# An antibody Fv against a Bacillus DUF5776 domain-containing protein

The target, a DUF5776 domain-containing protein from an unclassified Bacillus: MPGSWINPQNNTSAKTPSTFLIRVKATELWYYNNSDWNAREGTAKKGDVFTVVDTLTVNGSKMYELKSGAYITANPKYVEIV

The starting Fv, numbered sequentially along each chain: VH: EVKLVESGGGLVAPGGSLKLSCAASGFTVSKFLMSWVRQTPEKRLEWVAYIRSSRGSTYYPDTVKGRFTISRDNAKNTLYLQMSSLKSEDTAIYYCIRSTLSSSYWGQGTTLTVSS VL: DVLMTQTPLSLPVSLGDQASISCRSSQTLLYENGNIDLEWYLQKPGQSPKLLIYRVSNRASGVPDRFSGSGSGTDFTLKISRVEAEDLGVYYCFQGYHSPDTFGGGTKLEIK

Predicted structure:
């Protein structure tokens, strides 16, 4: 769906990450339709690549916001930055 | 039931301004990526704005940047597109959209005509 | 900007035929072995576009299995195994990997 362009940023104080790519390590991994661990929408598969536009903390665990408007775990057991 | 209803379209002279509205129901606007896409008379689809859920950051292509502003009113659960310095090439049907990875909900659209 | 070129512009078919629509991007949508965001939409007459396929080959909820998407890199295809009357309209591809997001010019599926 609609993506974004991200302004070049000087983010040393803002804690807002620039965009980056992740790849799914797990054989199958839930993604979510909003920033809520109960809002499962579907599953991604090993090797799937997504553009991350932000990192959030949701109930004490980190969640990546994807350019597509979905959300996925930031846990490095299940995803890797590429 | 997710529902999006656009309104506010009309006939405007070049250089004019107009504000479009999109009333949302069945979900909370601020929790989702919301966007505007327009369809020209030639049937081309063009992305024109989006606003992200998490920080409310807004994004625009160069064709409209500085002239269009996307915003939302969480109390009214409504998305807006404020348009100014309108040009004939802005003539289009404007759609309000809620997007996630595997779903995309579009309203019925509202028509802007820019003509002298 | 990434140009999304669709062929053919018009595709006349008989009901029950297989249909195949091509979309080519001017820049690769592939990172290593993963494509990032290639979508297909159908706009039926008098309606707004509706999502058919996301991430190259995944059918959106409620989309019949006669629709399938495939492709990699710069070349992508939407296939309809047996065209039904409800499938008529204009098909658009879309990429969301490169900024700005861009749509293909459309392919009109129509009865001979």
């Amino acid at each position: 769906m609609p993506g974004s362009w991200i302004n070049p940023q000087n983010n040393t104080s803002a804690k807002t990450p620039s965009t980056f790519l992740i790849r799914v390590k797990a054989t199958e991994l839930w993604y979510y339709n909003n920033s809520d661990w109960n809002a499962r929408e579907g599953t991604a598969k090993k090797g799937d690549v997504f553009t991350v536009v932000d990192t959030l903390t949701v109930n004490g665990s980190k969640m990546y916001e994807l350019k597509s408007g979905a959300y996925i775990t930031a846990n490095p057991k299940y995803v890797e930055i590429v | 039931e997710v529902k999006l209803v656009e309104s506010g379209g009309g006939l405007v002279a070049p250089g004019g301004s107009l504000k479009l509205s999109c009333a949302a129901s069945g979900f909370t606007v601020s929790k989702f990526l919301m966007s505007w896409v327009r369809q020209t008379p030639e049937k081309r689809l063009e992305w024109v704005a989006y606003i992200r859920s998490s920080r409310g950051s807004t994004y625009y292509p160069d064709t409209v940047k500085g002239r269009f502003t996307i915003s939302r009113d969480n109390a009214k659960n409504t998305l807006y597109l404020q348009m100014s310095s309108l040009k004939s090439e802005d003539t289009a049907i404007y759609y309000c959209i809620r997007s996630t990875l595997s779903s995309s909900y579009w309203g019925q659209g509202t028509t802007l005509t820019v003509s002298s | 900007d990434v140009l999304m070129t669709q062929t053919p512009l018009s595709l006349p078919v008989s009901l029950g035929d297989q249909a195949s629509i091509s979309c080519r991007s001017s820049q690769t949508l592939l990172y290593e072995n993963g494509n990032i965001d290639l979508e297909w939409y159908l706009q039926k007459p008098g309606q707004s576009p509706k999502l058919l396929i996301y991430r190259v080959s995944n059918r959106a909820s409620g989309v019949p299995d006669r629709f399938s998407g495939s492709g990699s890199g710069t070349d992508f295809t939407l296939k309809i195994s047996r065209v039904e009357a409800e499938d008529l309209g204009v098909y658009y591809c879309f990429q969301g990997y490169h900024s700005p997001d861009t749509f293909g010019g459309g392919t009109k599926l129509e009865i001979k």

All structures and binding outcomes here are computed predictions, not measurements.

## Heavy Ser53→Asn

Under heavy Ser53→Asn, predicted affinity does not move. The CDR-H2 serine only grazes target Glu65 and Tyr71, whereas asparagine packs against them and hydrogen-bonds to Tyr71 and the Gly69 backbone. Losses may offset this: heavy Ser54 releases target Asp54, and light Asp101 releases target Lys67. The parent sequence, our best so far, stays.

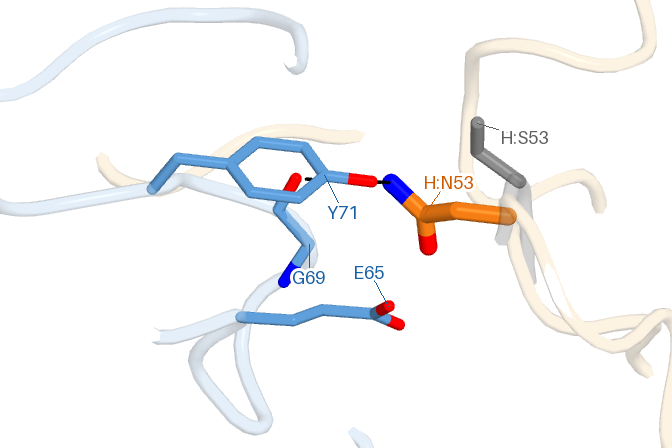
Heavy Ser53→Asn, old side chain gray and new orange, with target Glu65, Gly69 and Tyr71 in blue. In every panel, a dashed line is a polar contact in that particular model; only those that persist from model to model count as bonds in the text.

## Light Asp101→Tyr

Set against the parent sequence, light Asp101→Tyr is predicted to bind far worse. This CDR-L3 aspartate forms a salt bridge with target Lys67, and tyrosine yields no reliable complex. The previous step lost that bridge without a net penalty, so the ring's bulk may matter as well as the missing charge.

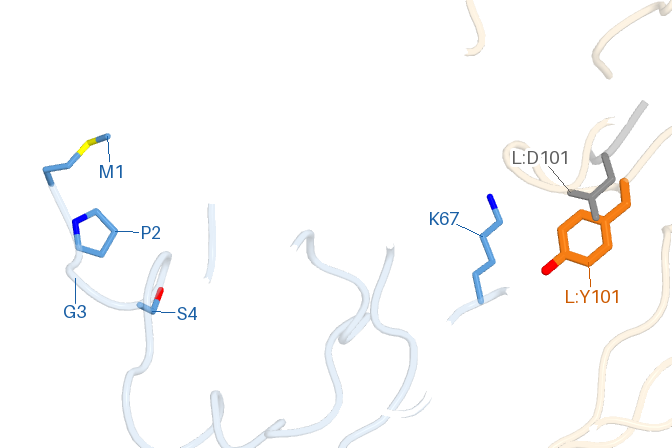
Light Asp101→Tyr with target Lys67 and Met1 to Ser4.

## Heavy Lys31→Gln + heavy Leu101→Tyr + light Asp101→His

After heavy Lys31→Gln + heavy Leu101→Tyr + light Asp101→His, predicted binding falls steeply, and the Fv cannot be placed with confidence. Originally, heavy Lys31 skims target Asn33, Asn34 and Tyr71, heavy Leu101 nestles against target Tyr31, Phe50 and Ser68, and light Asp101 pairs with target Lys67. Crowding and lost charge are both plausible, but no single swap can be blamed.

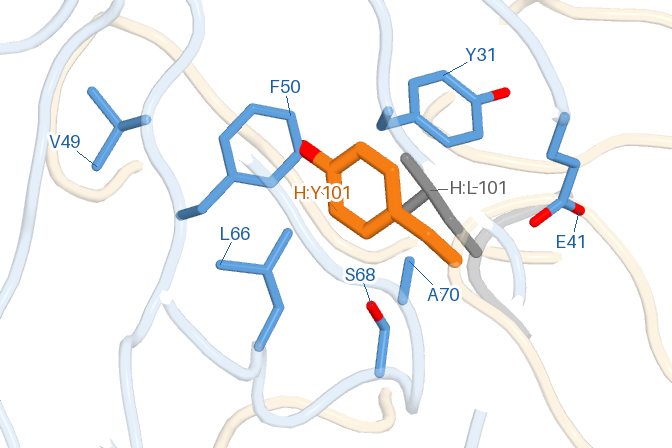
Heavy Leu101→Tyr, laid onto the earlier design's pose, with target Tyr31, Phe50 and Ser68.

## Heavy Ser99→Phe + light Ile36→Leu + light Asp101→Arg

Grafting heavy Ser99→Phe + light Ile36→Leu + light Asp101→Arg onto the parent sequence loosens its predicted grip. Phenylalanine, like serine, merely brushes target Ser68 and Gly69, and leucine keeps isoleucine's packing on target Val49. Arginine trades the salt bridge to target Lys67 for a hydrogen bond to its backbone. Pairing like charges looks unfavorable, though this step does not isolate that effect.

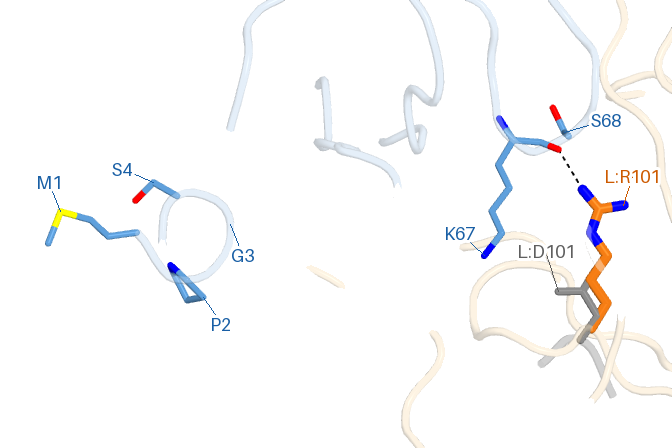
Light Asp101→Arg with target Lys67, Ser68 and Met1 to Ser4.

## Heavy Tyr59→Leu

The heavy Tyr59→Leu variant underperforms the parent sequence in predicted binding. Neither side chain holds a steady target contact from this CDR-H2 position, so the effect is presumably indirect. Over in CDR-H3, Ser102 loses its hold on target Tyr31, and Ser103 its backbone hydrogen bond to target Glu41.

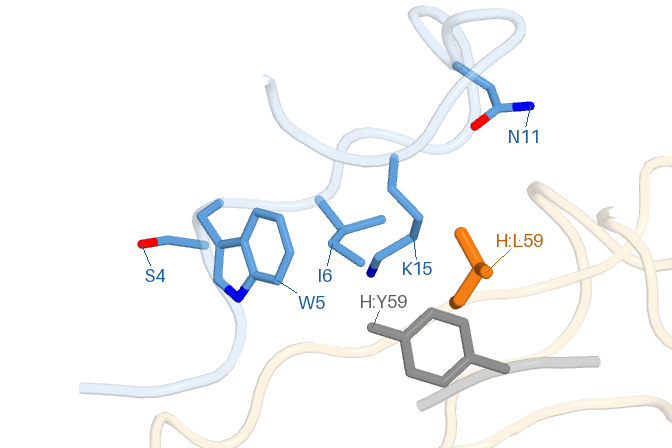
Heavy Tyr59→Leu with target Ser4, Trp5 and Ile6.

## Heavy Ser99→Tyr

Under heavy Ser99→Tyr, predicted affinity drops sharply. The CDR-H3 serine lies lightly against target Ser68 and Gly69, while tyrosine gives no dependable pose. Space may be limited here, although phenylalanine still allowed a complex in the earlier combination.

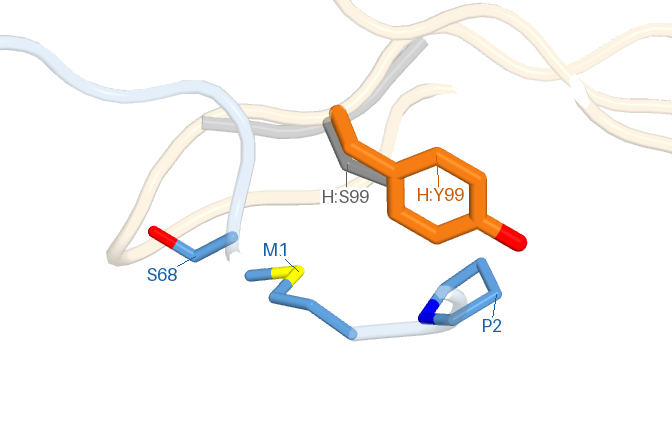
Heavy Ser99→Tyr with target Met1, Pro2 and Ser68.

## Light Tyr97→Met

Compared with the parent sequence, light Tyr97→Met is predicted to bind much more weakly. The tyrosine's backbone hydrogen-bonds to target Lys67, which methionine hardly reaches. In CDR-L1, Tyr31 also leaves target Val49 and Val82, and Glu32 leaves target Arg23. I suspect the ring helps position both light-chain loops.

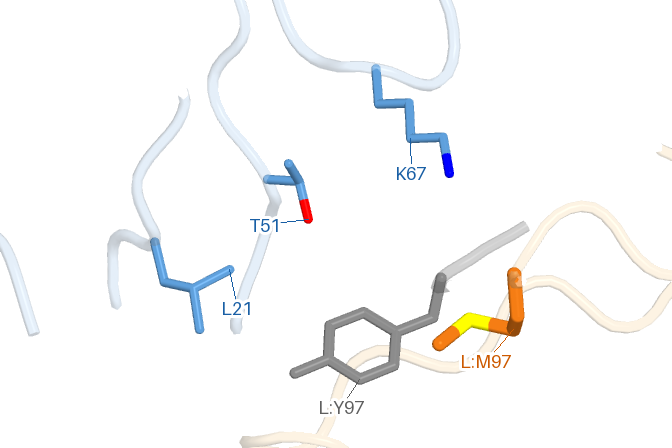
Light Tyr97→Met with target Leu21, Thr51 and Lys67.

## Light Ser99→Asp

After light Ser99→Asp, predicted binding improves. Serine makes only glancing contact with target Lys67, but aspartate forms a salt bridge with it as the pose shifts. Another carboxylate in CDR-L3 probably suits this positively charged spot. The variant becomes the parent sequence.

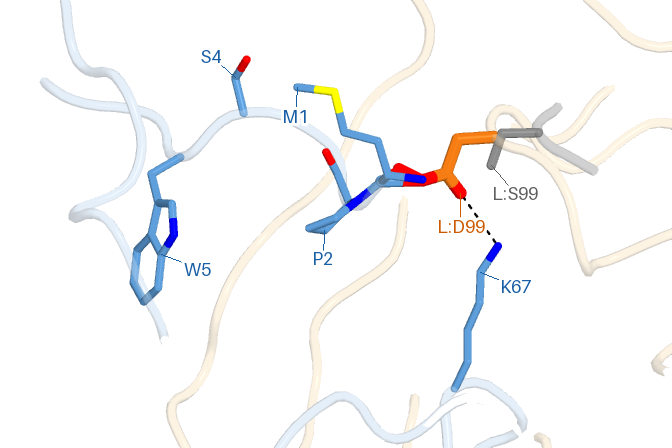
Light Ser99→Asp with target Trp5 and Lys67.

## Heavy Leu33→Glu

Grafting on heavy Leu33→Glu greatly loosens the predicted grip, leaving no trustworthy complex. The CDR-H1 leucine rests on target Gly69, where the surface is essentially bare backbone. A carboxylate pressed there would likely shed water without adequate compensation.

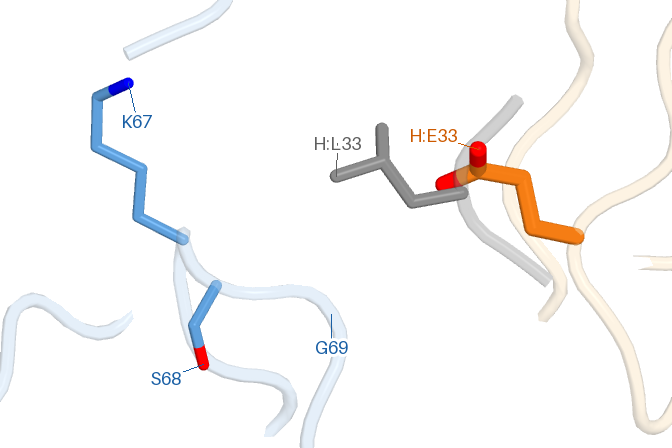
Heavy Leu33→Glu with target Lys67, Ser68 and Gly69.

## Light Ile36→Ser

The light Ile36→Ser variant parallels the parent sequence in predicted binding. Isoleucine's packing on target Val49 disappears, and in the shifted pose light Glu32 and Arg55 lose their salt bridges to target Arg23 and Asp48. New contacts may compensate: light Asn35 hydrogen-bonds to the target Val49 backbone, and heavy Lys31 packs on target Asn34. Isoleucine stays.

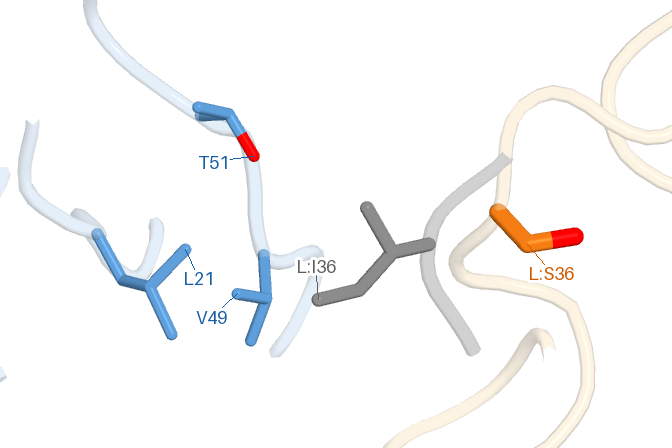
Light Ile36→Ser with target Leu21, Val49 and Thr51.

## Heavy Arg52→Leu + light Arg55→Tyr + light Gly96→Ala

Under heavy Arg52→Leu + light Arg55→Tyr + light Gly96→Ala, predicted affinity moves far downward. Leucine still packs on target Val53 and Glu65, but lacks arginine's salt bridge to Glu65 and hydrogen bonds to the Leu66 and Lys67 backbone. Tyrosine retains contact with target Val49 and Phe50 but forfeits the Asp48 bridge, while alanine preserves glycine's backbone bond to target Lys67. Losing the heavy Arg52 network is my leading suspect, though the swaps are not tested separately.

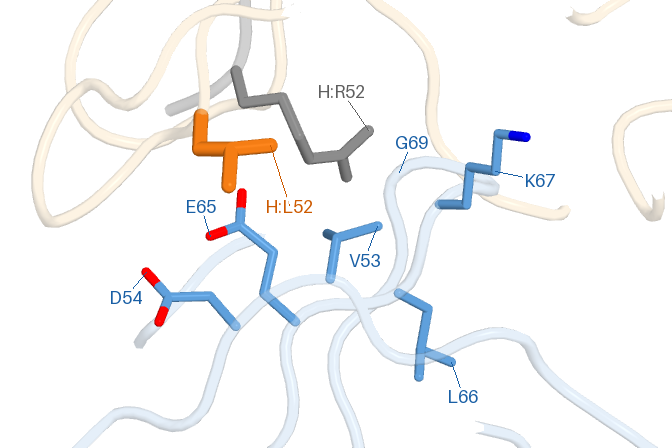
Heavy Arg52→Leu with target Val53, Glu65, Leu66 and Lys67.

## Heavy Leu101→Lys

Set against the parent sequence, heavy Leu101→Lys is far inferior in predicted binding. Lysine still lies against target Tyr31 and Phe50 but loses Ser68; the pose shifts, and light Arg55 parts from target Asp48. This aromatic patch seems to prefer a compact, uncharged partner, consistent with the poor showing of the combination containing tyrosine here.

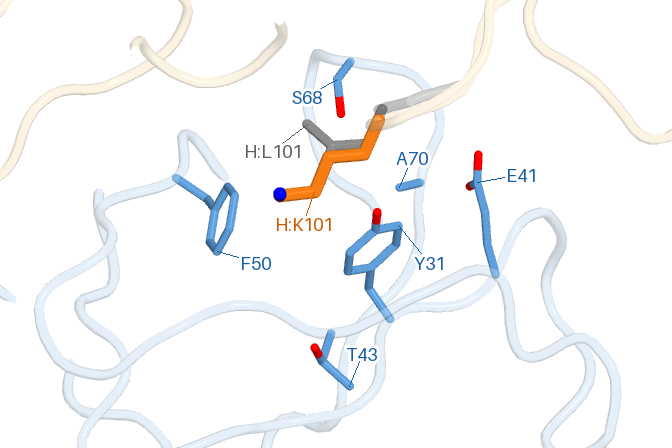
Heavy Leu101→Lys with target Tyr31, Phe50 and Ser68.

## Heavy Ser99→Asn

After heavy Ser99→Asn, predicted binding is essentially unchanged. Despite a shift in pose, asparagine just skims target Ser68 and Gly69, as serine does. A modest polar group apparently fits more readily than an aromatic ring, but adds nothing, so serine stays.

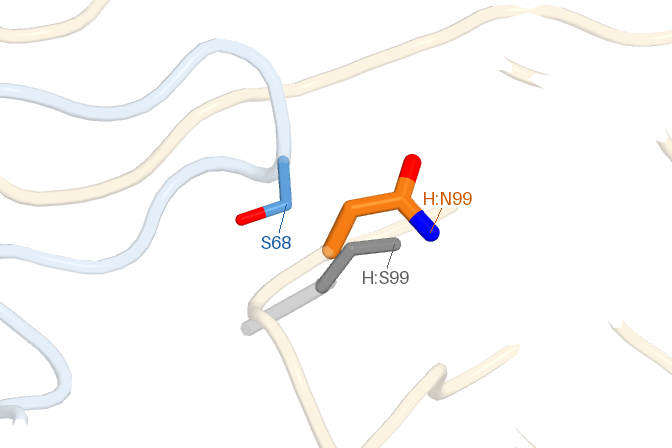
Heavy Ser99→Asn with target Ser68.

## Light Gly34→Ile

Grafting light Gly34→Ile onto the parent sequence improves its predicted grip. The CDR-L1 glycine scarcely meets target Gly47 and Val49, whereas isoleucine packs on Val49, a natural nonpolar pairing. The pose also adjusts, bringing heavy Tyr59 onto target Trp5, and either contact could contribute. This swap is carried forward.

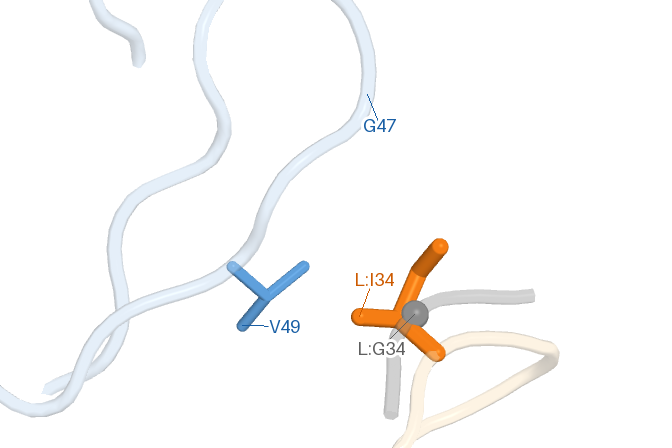
Light Gly34→Ile with target Gly47 and Val49.

## Heavy Thr58→Met

The heavy Thr58→Met variant matches the parent sequence in predicted binding. Threonine grazes target Trp5; with methionine the pose shifts and a backbone-to-backbone hydrogen bond forms with target Asn7. That bond does not use the new side chain and brings no evident gain, so threonine remains.

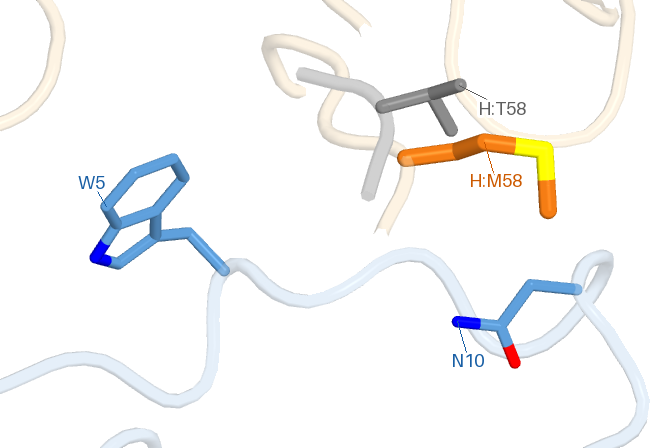
Heavy Thr58→Met with target Trp5 and Asn10.

## Heavy Thr100→Ser + light Ile34→Ser + light Gly96→Phe

Under heavy Thr100→Ser + light Ile34→Ser + light Gly96→Phe, predicted affinity rises. Heavy Ser100 keeps the hydrogen bond to target Glu41 but gives up packing on Asn33. Light Ser34 still packs on target Val49 and adds a hydrogen bond to the Gly47 backbone. Light Phe96 retains its backbone bond to target Lys67 and now packs against Lys67 and Ser68.

In the shifted pose, the heavy Leu101 backbone also bonds to target Glu41, while heavy Tyr59 leaves target Trp5 and light Asp101 loses its bridge to target Lys67. The added packing and hydrogen bonds plausibly outweigh the losses, but the credit is joint. All three swaps enter the parent sequence.

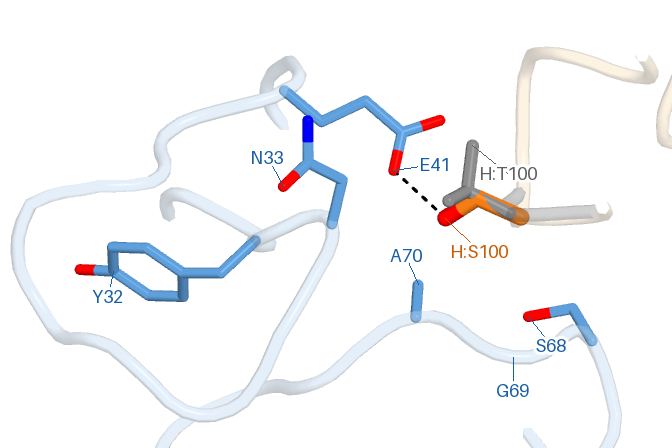
Heavy Thr100→Ser with target Tyr32, Asn33 and Glu41.

## Heavy Arg55→Lys

Compared with the parent sequence, heavy Arg55→Lys is indistinguishable in predicted binding. Both CDR-H2 side chains pack on target Asp54 and form a salt bridge with it, suggesting that either long cation serves. Arginine is retained.

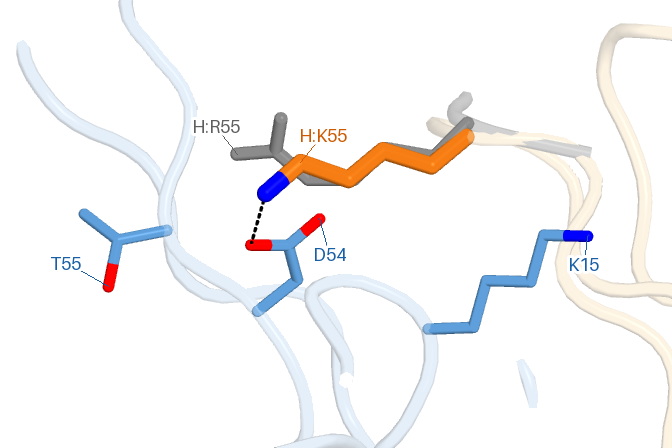
Heavy Arg55→Lys with target Lys15, Asp54 and Thr55.

## What this target wants from a binder

The best design carries heavy Thr100→Ser + light Gly34→Ser + light Gly96→Phe + light Ser99→Asp. It has a confidently modelled interface and is predicted to bind far better than the starting Fv.

Its sequence: VH: EVKLVESGGGLVAPGGSLKLSCAASGFTVSKFLMSWVRQTPEKRLEWVAYIRSSRGSTYYPDTVKGRFTISRDNAKNTLYLQMSSLKSEDTAIYYCIRSSLSSSYWGQGTTLTVSS VL: DVLMTQTPLSLPVSLGDQASISCRSSQTLLYENSNIDLEWYLQKPGQSPKLLIYRVSNRASGVPDRFSGSGSGTDFTLKISRVEAEDLGVYYCFQFYHDPDTFGGGTKLEIK

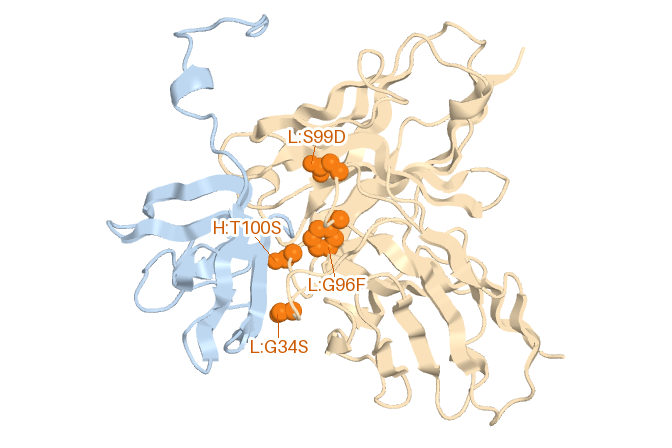
The final complex, target pale blue and binder pale orange, with side chains that differ from the start as orange spheres.

The predictions favor surrounding target Lys67 with CDR-L3: an aspartate at light 99 for its charge, tyrosine at light 97 for a backbone bond and probably loop support, and phenylalanine at light 96, though that is tested only in combination. Light Asp101 is worth keeping even without its bridge, since every variant replacing it fares worse.

On the heavy chain, they favor Arg52 against target Glu65 and the nearby backbone, and arginine or lysine at 55 against target Asp54. Leucine suits both heavy 33, over target Gly69, and heavy 101, against target Tyr31 and Phe50. Small hydroxyl side chains at heavy 100 and 102 engage target Glu41.

Around target Val49, they favor light Tyr31 and a side chain at light 34, either isoleucine or, in combination, serine. Light Glu32 and Arg55 meet target Arg23 and Asp48, although those bridges can be lost without a net penalty.

The models argue against charge at heavy 33 or 101, an aromatic ring at heavy 99, and trading heavy Tyr59 or light Tyr97 for the aliphatic residues tried, even though those rings do little direct packing on the target in the final complex.